Fitting a helical minibinder to a lipocalin-like domain

A protein surface made of strands and loops poses a mixed chemical problem: charged side chains favor water, nonpolar ones favor burial, and exposed backbone needs hydrogen-bond partners at the proper distance and angle. The target here, a lipocalin-like domain-containing protein from Pseudomonadota, presented all of these to a 93-residue minibinder. Every structure and outcome below was computed, and none was measured in an assay.

Target sequence: MKHLTGVMLAMLAGAAAPATAAADGFPLQGTWTLVAADKILPGGERARDYGEAPKGRLIVDGDGRYSLQILKSERLRFATGSKADGSVDEFQSAVMGSSTHYGTIEIDRGNDLLVFSIEGSSFPNWEGTVQKREYEIDGARLSYRVPPRADGSIPISVWRRVD

Starting binder: GVDEAIKQALLAKKKTGDPAPDVYATHARYLKLPLEDGNYDKKNVVAVYNVLVKSALAWLAKNGKKVPEFAEAFKAYKAEYDPKVAKIEKELQ

Predicted structure:
């Protein structure tokens, strides 16, 4: 079977990738829409982390390459209309209200971890780092815990697969 | 060690119904993994450890008699990790 639809030498130039890659390929492959971007506080309470109605997209290919973004619903628009010319609050709102990064995800099934190798990130301190995120997946729903922040809060992201 | 502290924190959550020990277990698990891999943000490790110690000790001051195994395990964990985190903190100087 592996060589049947796989690339034979003669087929290297012409064949579309086998359609079965999505079904038999990387388990997280697909497009995901953000359901929740919350945090667990040190006392155990759950709170919103990206406002009332955050937006987000996670795209993962068959090799585990991913692109992720989360946007807080309540971000300040810049009064000047110029990205280079904002108040401290406007810059802080734009920075604190967004998270985007890309790289590669691997699954460590033995430890129930997603291993994010972060290549590029809106928060520069994450570039070139590896984050191990405890996760649960249930059908078309994925949730994971992000490493704790300096204040001890634990970010949680919940994603729904887009058909 | 750290594994016993994590185990006893999760048992403390179950015994008391309080979600706070679940956070302590997550913090301890986080601190274990980066230190083993050697690829970590030193400032964040120090900050998270300080929050873990402060919050767990405060919780144990109120609840430790109910969960003596967690109190004992956390004491041992702290004794093990204090010098590790102090070394990292000194490297940041």
């Amino acid at each position: 079977m592996k060589h049947l639809t796989g690339v034979m030498l003669a087929m290297l130039a012409g064949a579309a990738a086998p359609a079965t890659a999505a079904a038999d390929g990387f388990p997280l492959q697909g497009t995901w829409t953000l359901v929740a971007a919350d945090k667990i506080l040190p006392g155990g309470e759950r709170a919103r982390d990206y406002g009332e109605a955050p937006k987000g997209r996670l795209i993962v290919d068959g090799d585990g390459r991913y692109s992720l973004q989360i946007l807080k619903s309540e971000r300040l628009r810049f009064a000047t209309g110029s990205k280079a010319d904002g108040s401290v609050d406007e810059f802080q709102s734009a920075v604190m209200g967004s998270s985007t990064h890309y790289g590669t995800i691997e699954i460590d099934r033995g430890n129930d971890l997603l291993v994010f190798s972060i290549e590029g990130s809106s928060f520069p301190n994450w570039e070139g780092t590896v984050q191990k995120r405890e996760y649960e997946i249930d059908g078309a729903r994925l949730s994971y815990r992000v490493p704790p922040r300096a204040d001890g809060s634990i970010p949680i992201s919940v994603w729904r697969r887009v058909d | 060690g750290v594994d016993e502290a994590i185990k006893q924190a999760l048992l403390a959550k179950k015994k008391t119904g309080d979600p706070a020990p679940d956070v302590y277990a997550t913090h301890a698990r986080y601190l274990k993994l980066p230190l083993e891999d050697g690829n970590y943000d030193k400032k964040n490790v120090v900050a998270v450890y300080n929050v873990l110690v402060k919050s767990a000790l405060a919780w144990l001051a109120k609840n430790g008699k109910k969960v003596p195994e967690f109190a004992e395990a956390f004491k041992a964990y702290k004794a093990e990790y204090d010098p590790k985190v102090a070394k990292i903190e000194k490297e940041l100087q």

The binder approached through helices 2 and 3. Each mutant was made from the incumbent, the best design up to that point, and compared with it. Target residues are labeled as such, and all others belong to the binder.

The first mutation was N44->Y in helix 3, where asparagine had hydrogen-bonded to the backbone of target P148 and A150. The mutant ranked far worse. Tyrosine kept the bond to target P148 and lay against that residue and target R149, but contacts shifted as far away as Y30 and D37. The large ring probably fitted this loop poorly and displaced the binder.

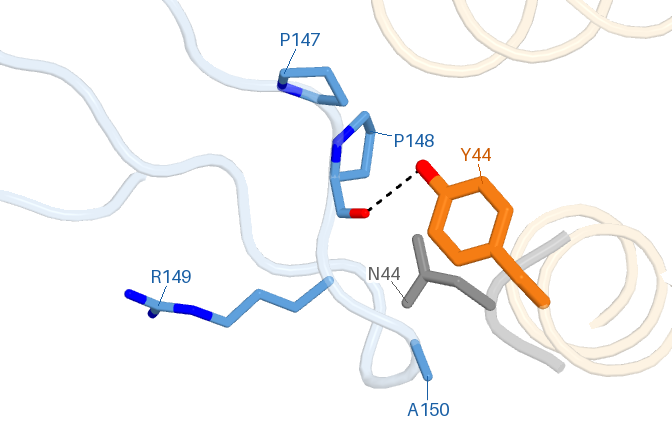
N44->Y beside target P148, R149 and A150, with the old side chain gray, the new one orange and target residues blue. Only one of the repeated predictions is pictured each time, with dashes for its possible hydrogen bonds; some don't hold up in repeat predictions, and the text doesn't count them.

L33->M replaced a helix 2 leucine that had rested on target K132. It was predicted to boost binding, and the mutant became the incumbent. Methionine kept that contact and also reached target L113, probably because its longer, flexible chain could extend to more nonpolar surface.

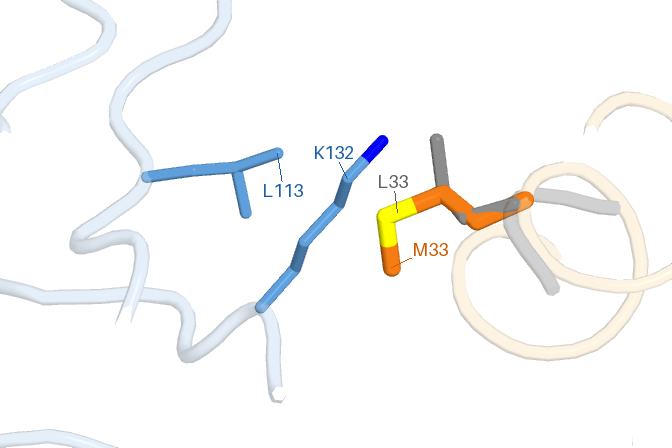
L33->M with target L113 and K132.

A20->Q/K43->S changed a helix 2 alanine touching target G43 and a helix 3 lysine with no lasting target contact. The pair ranked worse. Glutamine still met target G43, but V23 lost target I154 and V51 lost target P42. The longer side chain may have nudged the binder away, although the two mutations could not be separated.

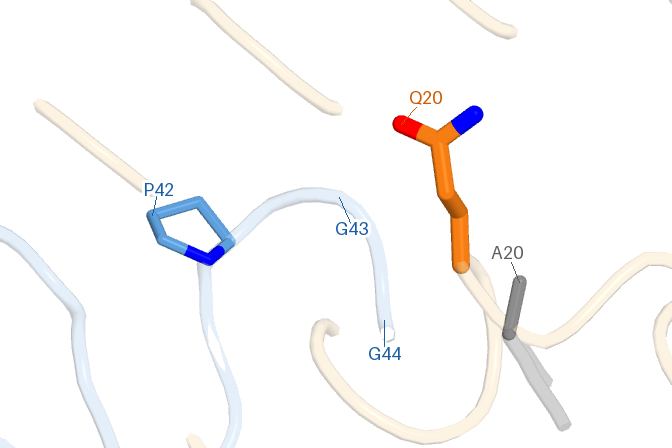
A20->Q with target P42, G43 and G44.

P19->N altered the helix 2 proline lying against target G44. The ranking was essentially unchanged, so the incumbent stayed. Asparagine held the contact and added a hydrogen bond to that glycine's backbone, which may only have replaced a bond to water.

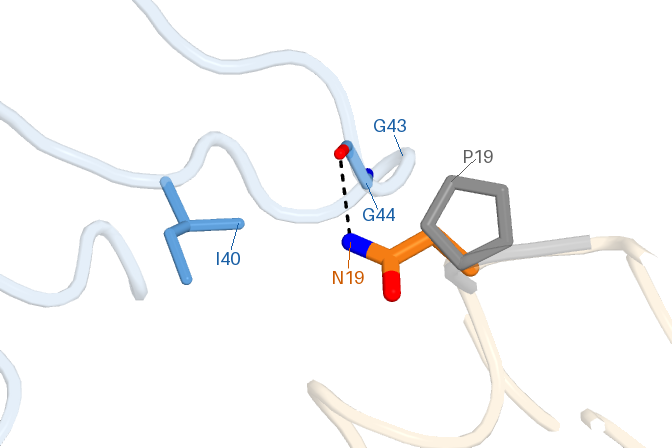
P19->N with target I40, G43 and G44.

A20->V returned to the alanine facing target G43. This mutant ranked level with the incumbent and was not kept. Valine touched the same glycine and nothing new, suggesting room for a little nonpolar bulk but no reward for it.

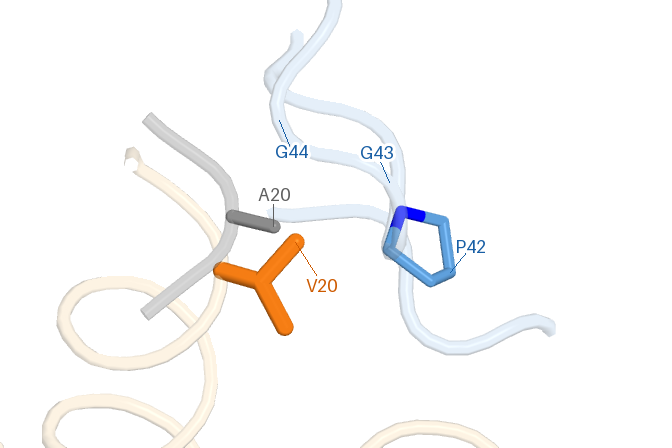
A20->V with target P42, G43 and G44.

In the middle of helix 2, T26->P replaced a threonine that had hydrogen-bonded to target R145 and touched target I154. It was predicted to diminish binding sharply. Only the contact with target I154 survived, and P19 lost target G44. Proline lacks the amide hydrogen that a helix needs, so it probably distorted this one.

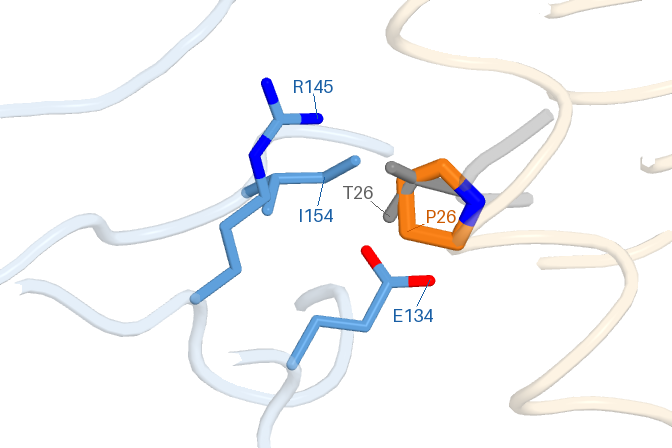
T26->P with target E134, R145 and I154.

V48->P changed the helix 3 valine resting on target P148. The mutant fell far below the incumbent. Proline met target A150 instead, N44 lost its backbone hydrogen bonds, and Y30 acquired new partners. A disturbed helix had probably shifted the whole interface.

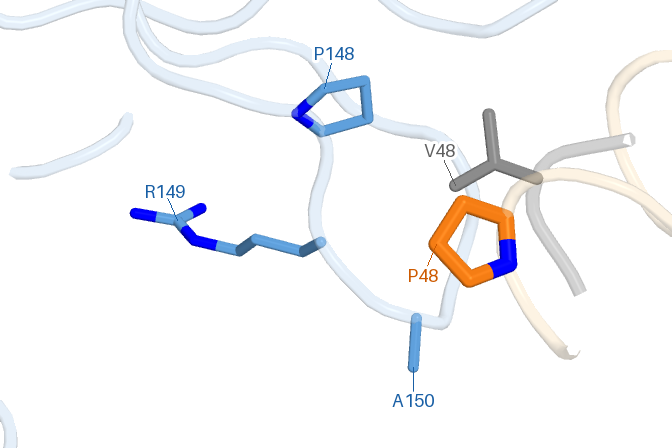
V48->P with target P148, R149 and A150.

A20->D put an acid in place of the alanine against target G43. It ranked far worse, and no reliable bound arrangement emerged, leaving no contacts to interpret. Since valine had been tolerated, the likely problem was a charge pressed against a glycine loop with little to compensate it.

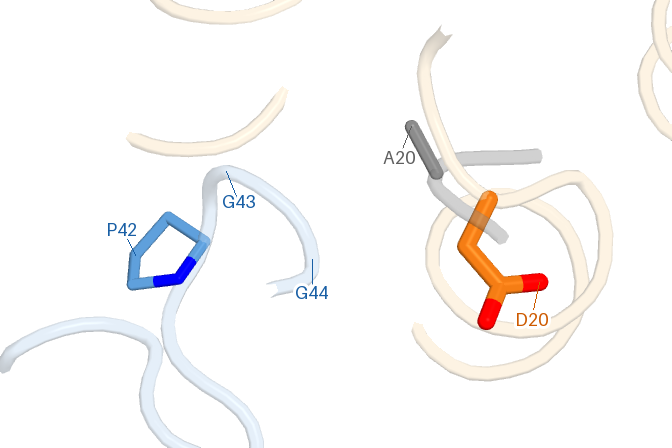
A20->D with target P42, G43 and G44.

Y30->Q/P34->Q changed two helix 2 residues, a tyrosine lying on target P147 and P148 and a proline with no consistent target contact. Together they were predicted to boost binding and were carried forward. Q30 kept both proline contacts and hydrogen-bonded to the backbone of target K132, while Q34 grazed target P147 and N44 lost its bond to target A150. The new bond, a more regular helix without proline, or both could explain the gain.

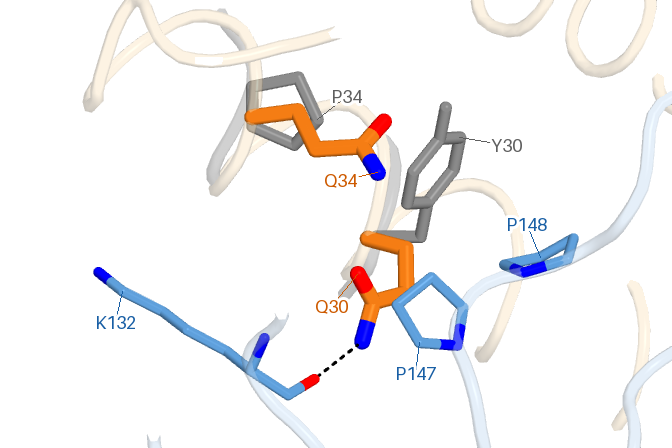
Y30->Q/P34->Q with target K132, P147 and P148.

D22->W removed a helix 2 salt bridge to target R145. Predicted binding hardly moved, and the incumbent remained. Tryptophan spread over target I40, R145 and I154, while T26 lost its hydrogen bond to the arginine. Added packing apparently offset the lost polar contacts.

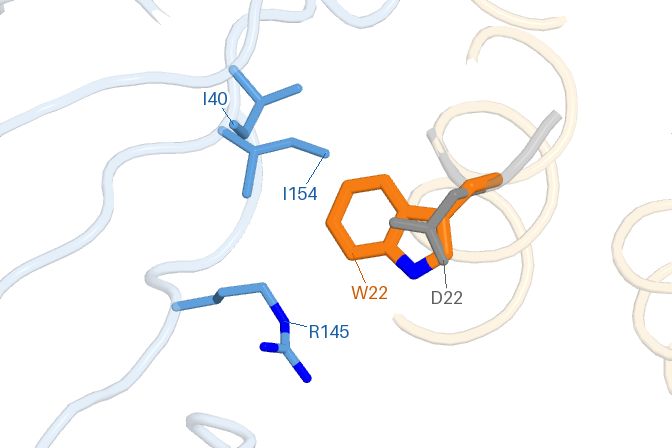
D22->W with target I40, R145 and I154.

T26->Y revisited the threonine that contacted target R145 and I154. The mutant ranked better and became the incumbent. Tyrosine lay against target E134, R145, P148 and I154 and hydrogen-bonded to the backbone of target R145 and V146. Elsewhere, N39 in the binder's loop gained a backbone-to-backbone bond with target V130. Filling this space with an anchored ring probably outweighed the costs: D22 lost its salt bridge, V51 lost target P42, and R29 came near the like charge of target R145.

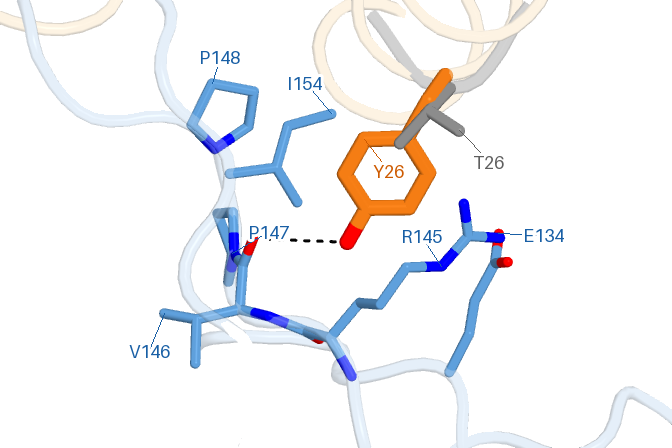
T26->Y with target E134, R145, V146, P147, P148 and I154.

Y24->H/H27->Y exchanged residue types in helix 2. Y24 had only brushed target P42, whereas H27 had touched target P148, G152 and I154 and hydrogen-bonded to the glycine's backbone. The pair ranked about the same and was dropped. H24 made no persistent contact, and Y27 reproduced the histidine's interactions, suggesting that either polar ring could serve at position 27.

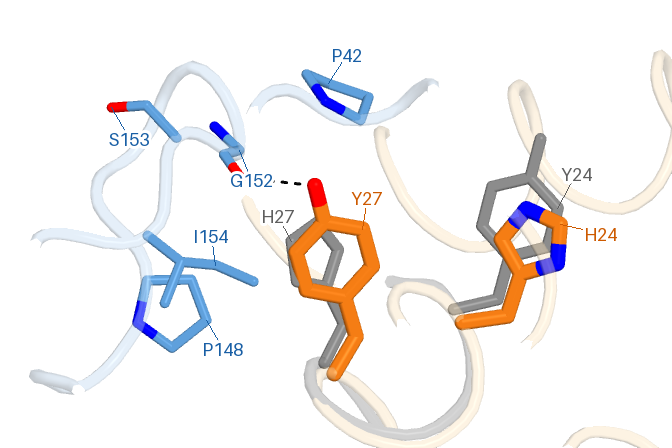
Y24->H/H27->Y with target P42, P148, G152, S153 and I154.

N44->L replaced the helix 3 asparagine, by then bonded only to target P148. It left predicted binding about where it was and was not adopted. Leucine touched target R149 and A150, while N39 and D41 lost their holds on target V130 and N125. The asparagine's bond thus seemed replaceable, pointing to ring size as the earlier difficulty with tyrosine.

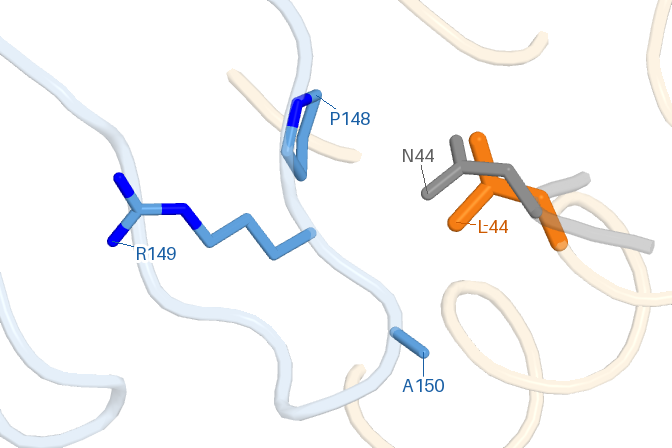
N44->L with target P148, R149 and A150.

Y26->F/V51->D removed the hydroxyl from the tyrosine bonded to target R145 and V146, and charged a helix 3 valine resting on target D151 and G152. The combination was predicted to diminish binding. Phenylalanine kept the ring's packing but lost the hydrogen bonds, and the binder's new aspartate only skimmed target A150, D151 and G152. The missing hydroxyl, repulsion between the aspartates, or both may have been responsible.

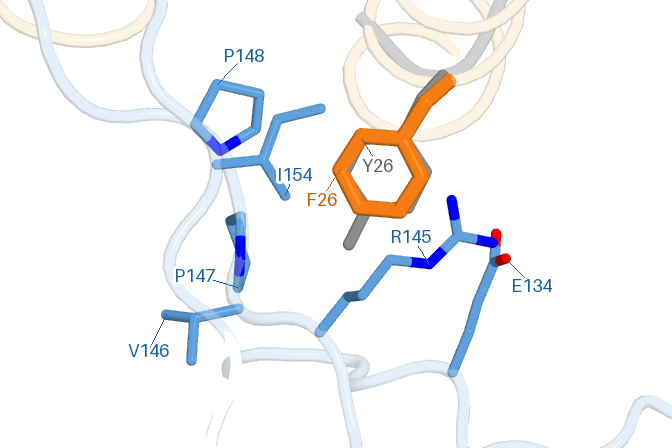
Y26->F with target E134, R145, V146, P147, P148 and I154.

D37->M changed a helix 2 aspartate that had begun in a salt bridge with target K132 but by then only grazed target V130. The mutant ranked alongside the incumbent without displacing it. Methionine lay against both target residues, and the contacts did not explain why this brought no gain.

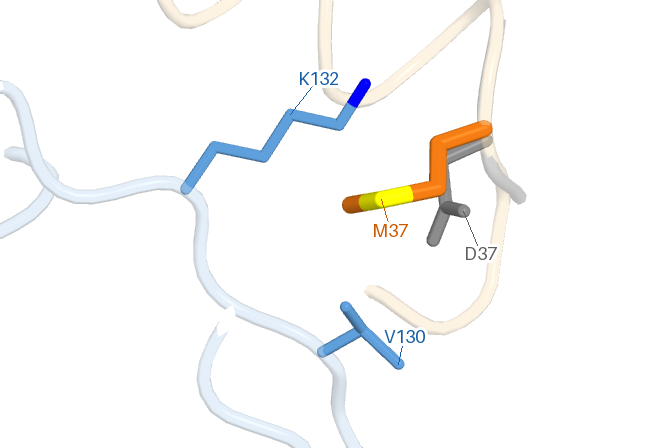
D37->M with target V130 and K132.

The best design therefore carried T26->Y/Y30->Q/L33->M/P34->Q. It ranked far better than the start, and its interface was predicted with confidence.

Final binder: GVDEAIKQALLAKKKTGDPAPDVYAYHARQLKMQLEDGNYDKKNVVAVYNVLVKSALAWLAKNGKKVPEFAEAFKAYKAEYDPKVAKIEKELQ

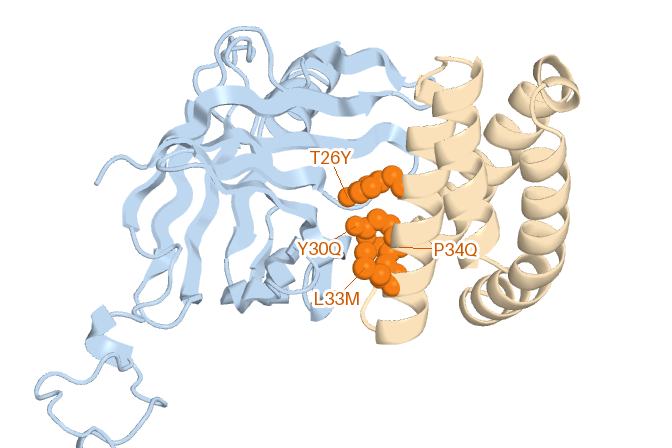
The final complex, with the target pale blue, the binder pale orange and side chains that differ from the start as orange spheres.

For this target, the predictions favored a helix 2 that combined packing with hydrogen bonds to exposed backbone. They favored tyrosine at 26, reaching target R145 and V146, a polar ring at 27 beside target G152, and a flexible nonpolar chain at 33 against target L113 and K132. Glutamines at 30 and 34 were favored as a pair. In helix 3, A47, V48 and V51 supplied small nonpolar contacts along the target loop from P148 to G152, and position 44 accepted asparagine or leucine. Position 20 suited a small, uncharged side chain, while extra contacts at 19, 22 and 37 earned nothing.

The predictions argued against proline at 26 or 48, tyrosine at 44 and aspartate at 20, and less clearly against an acid facing target D151.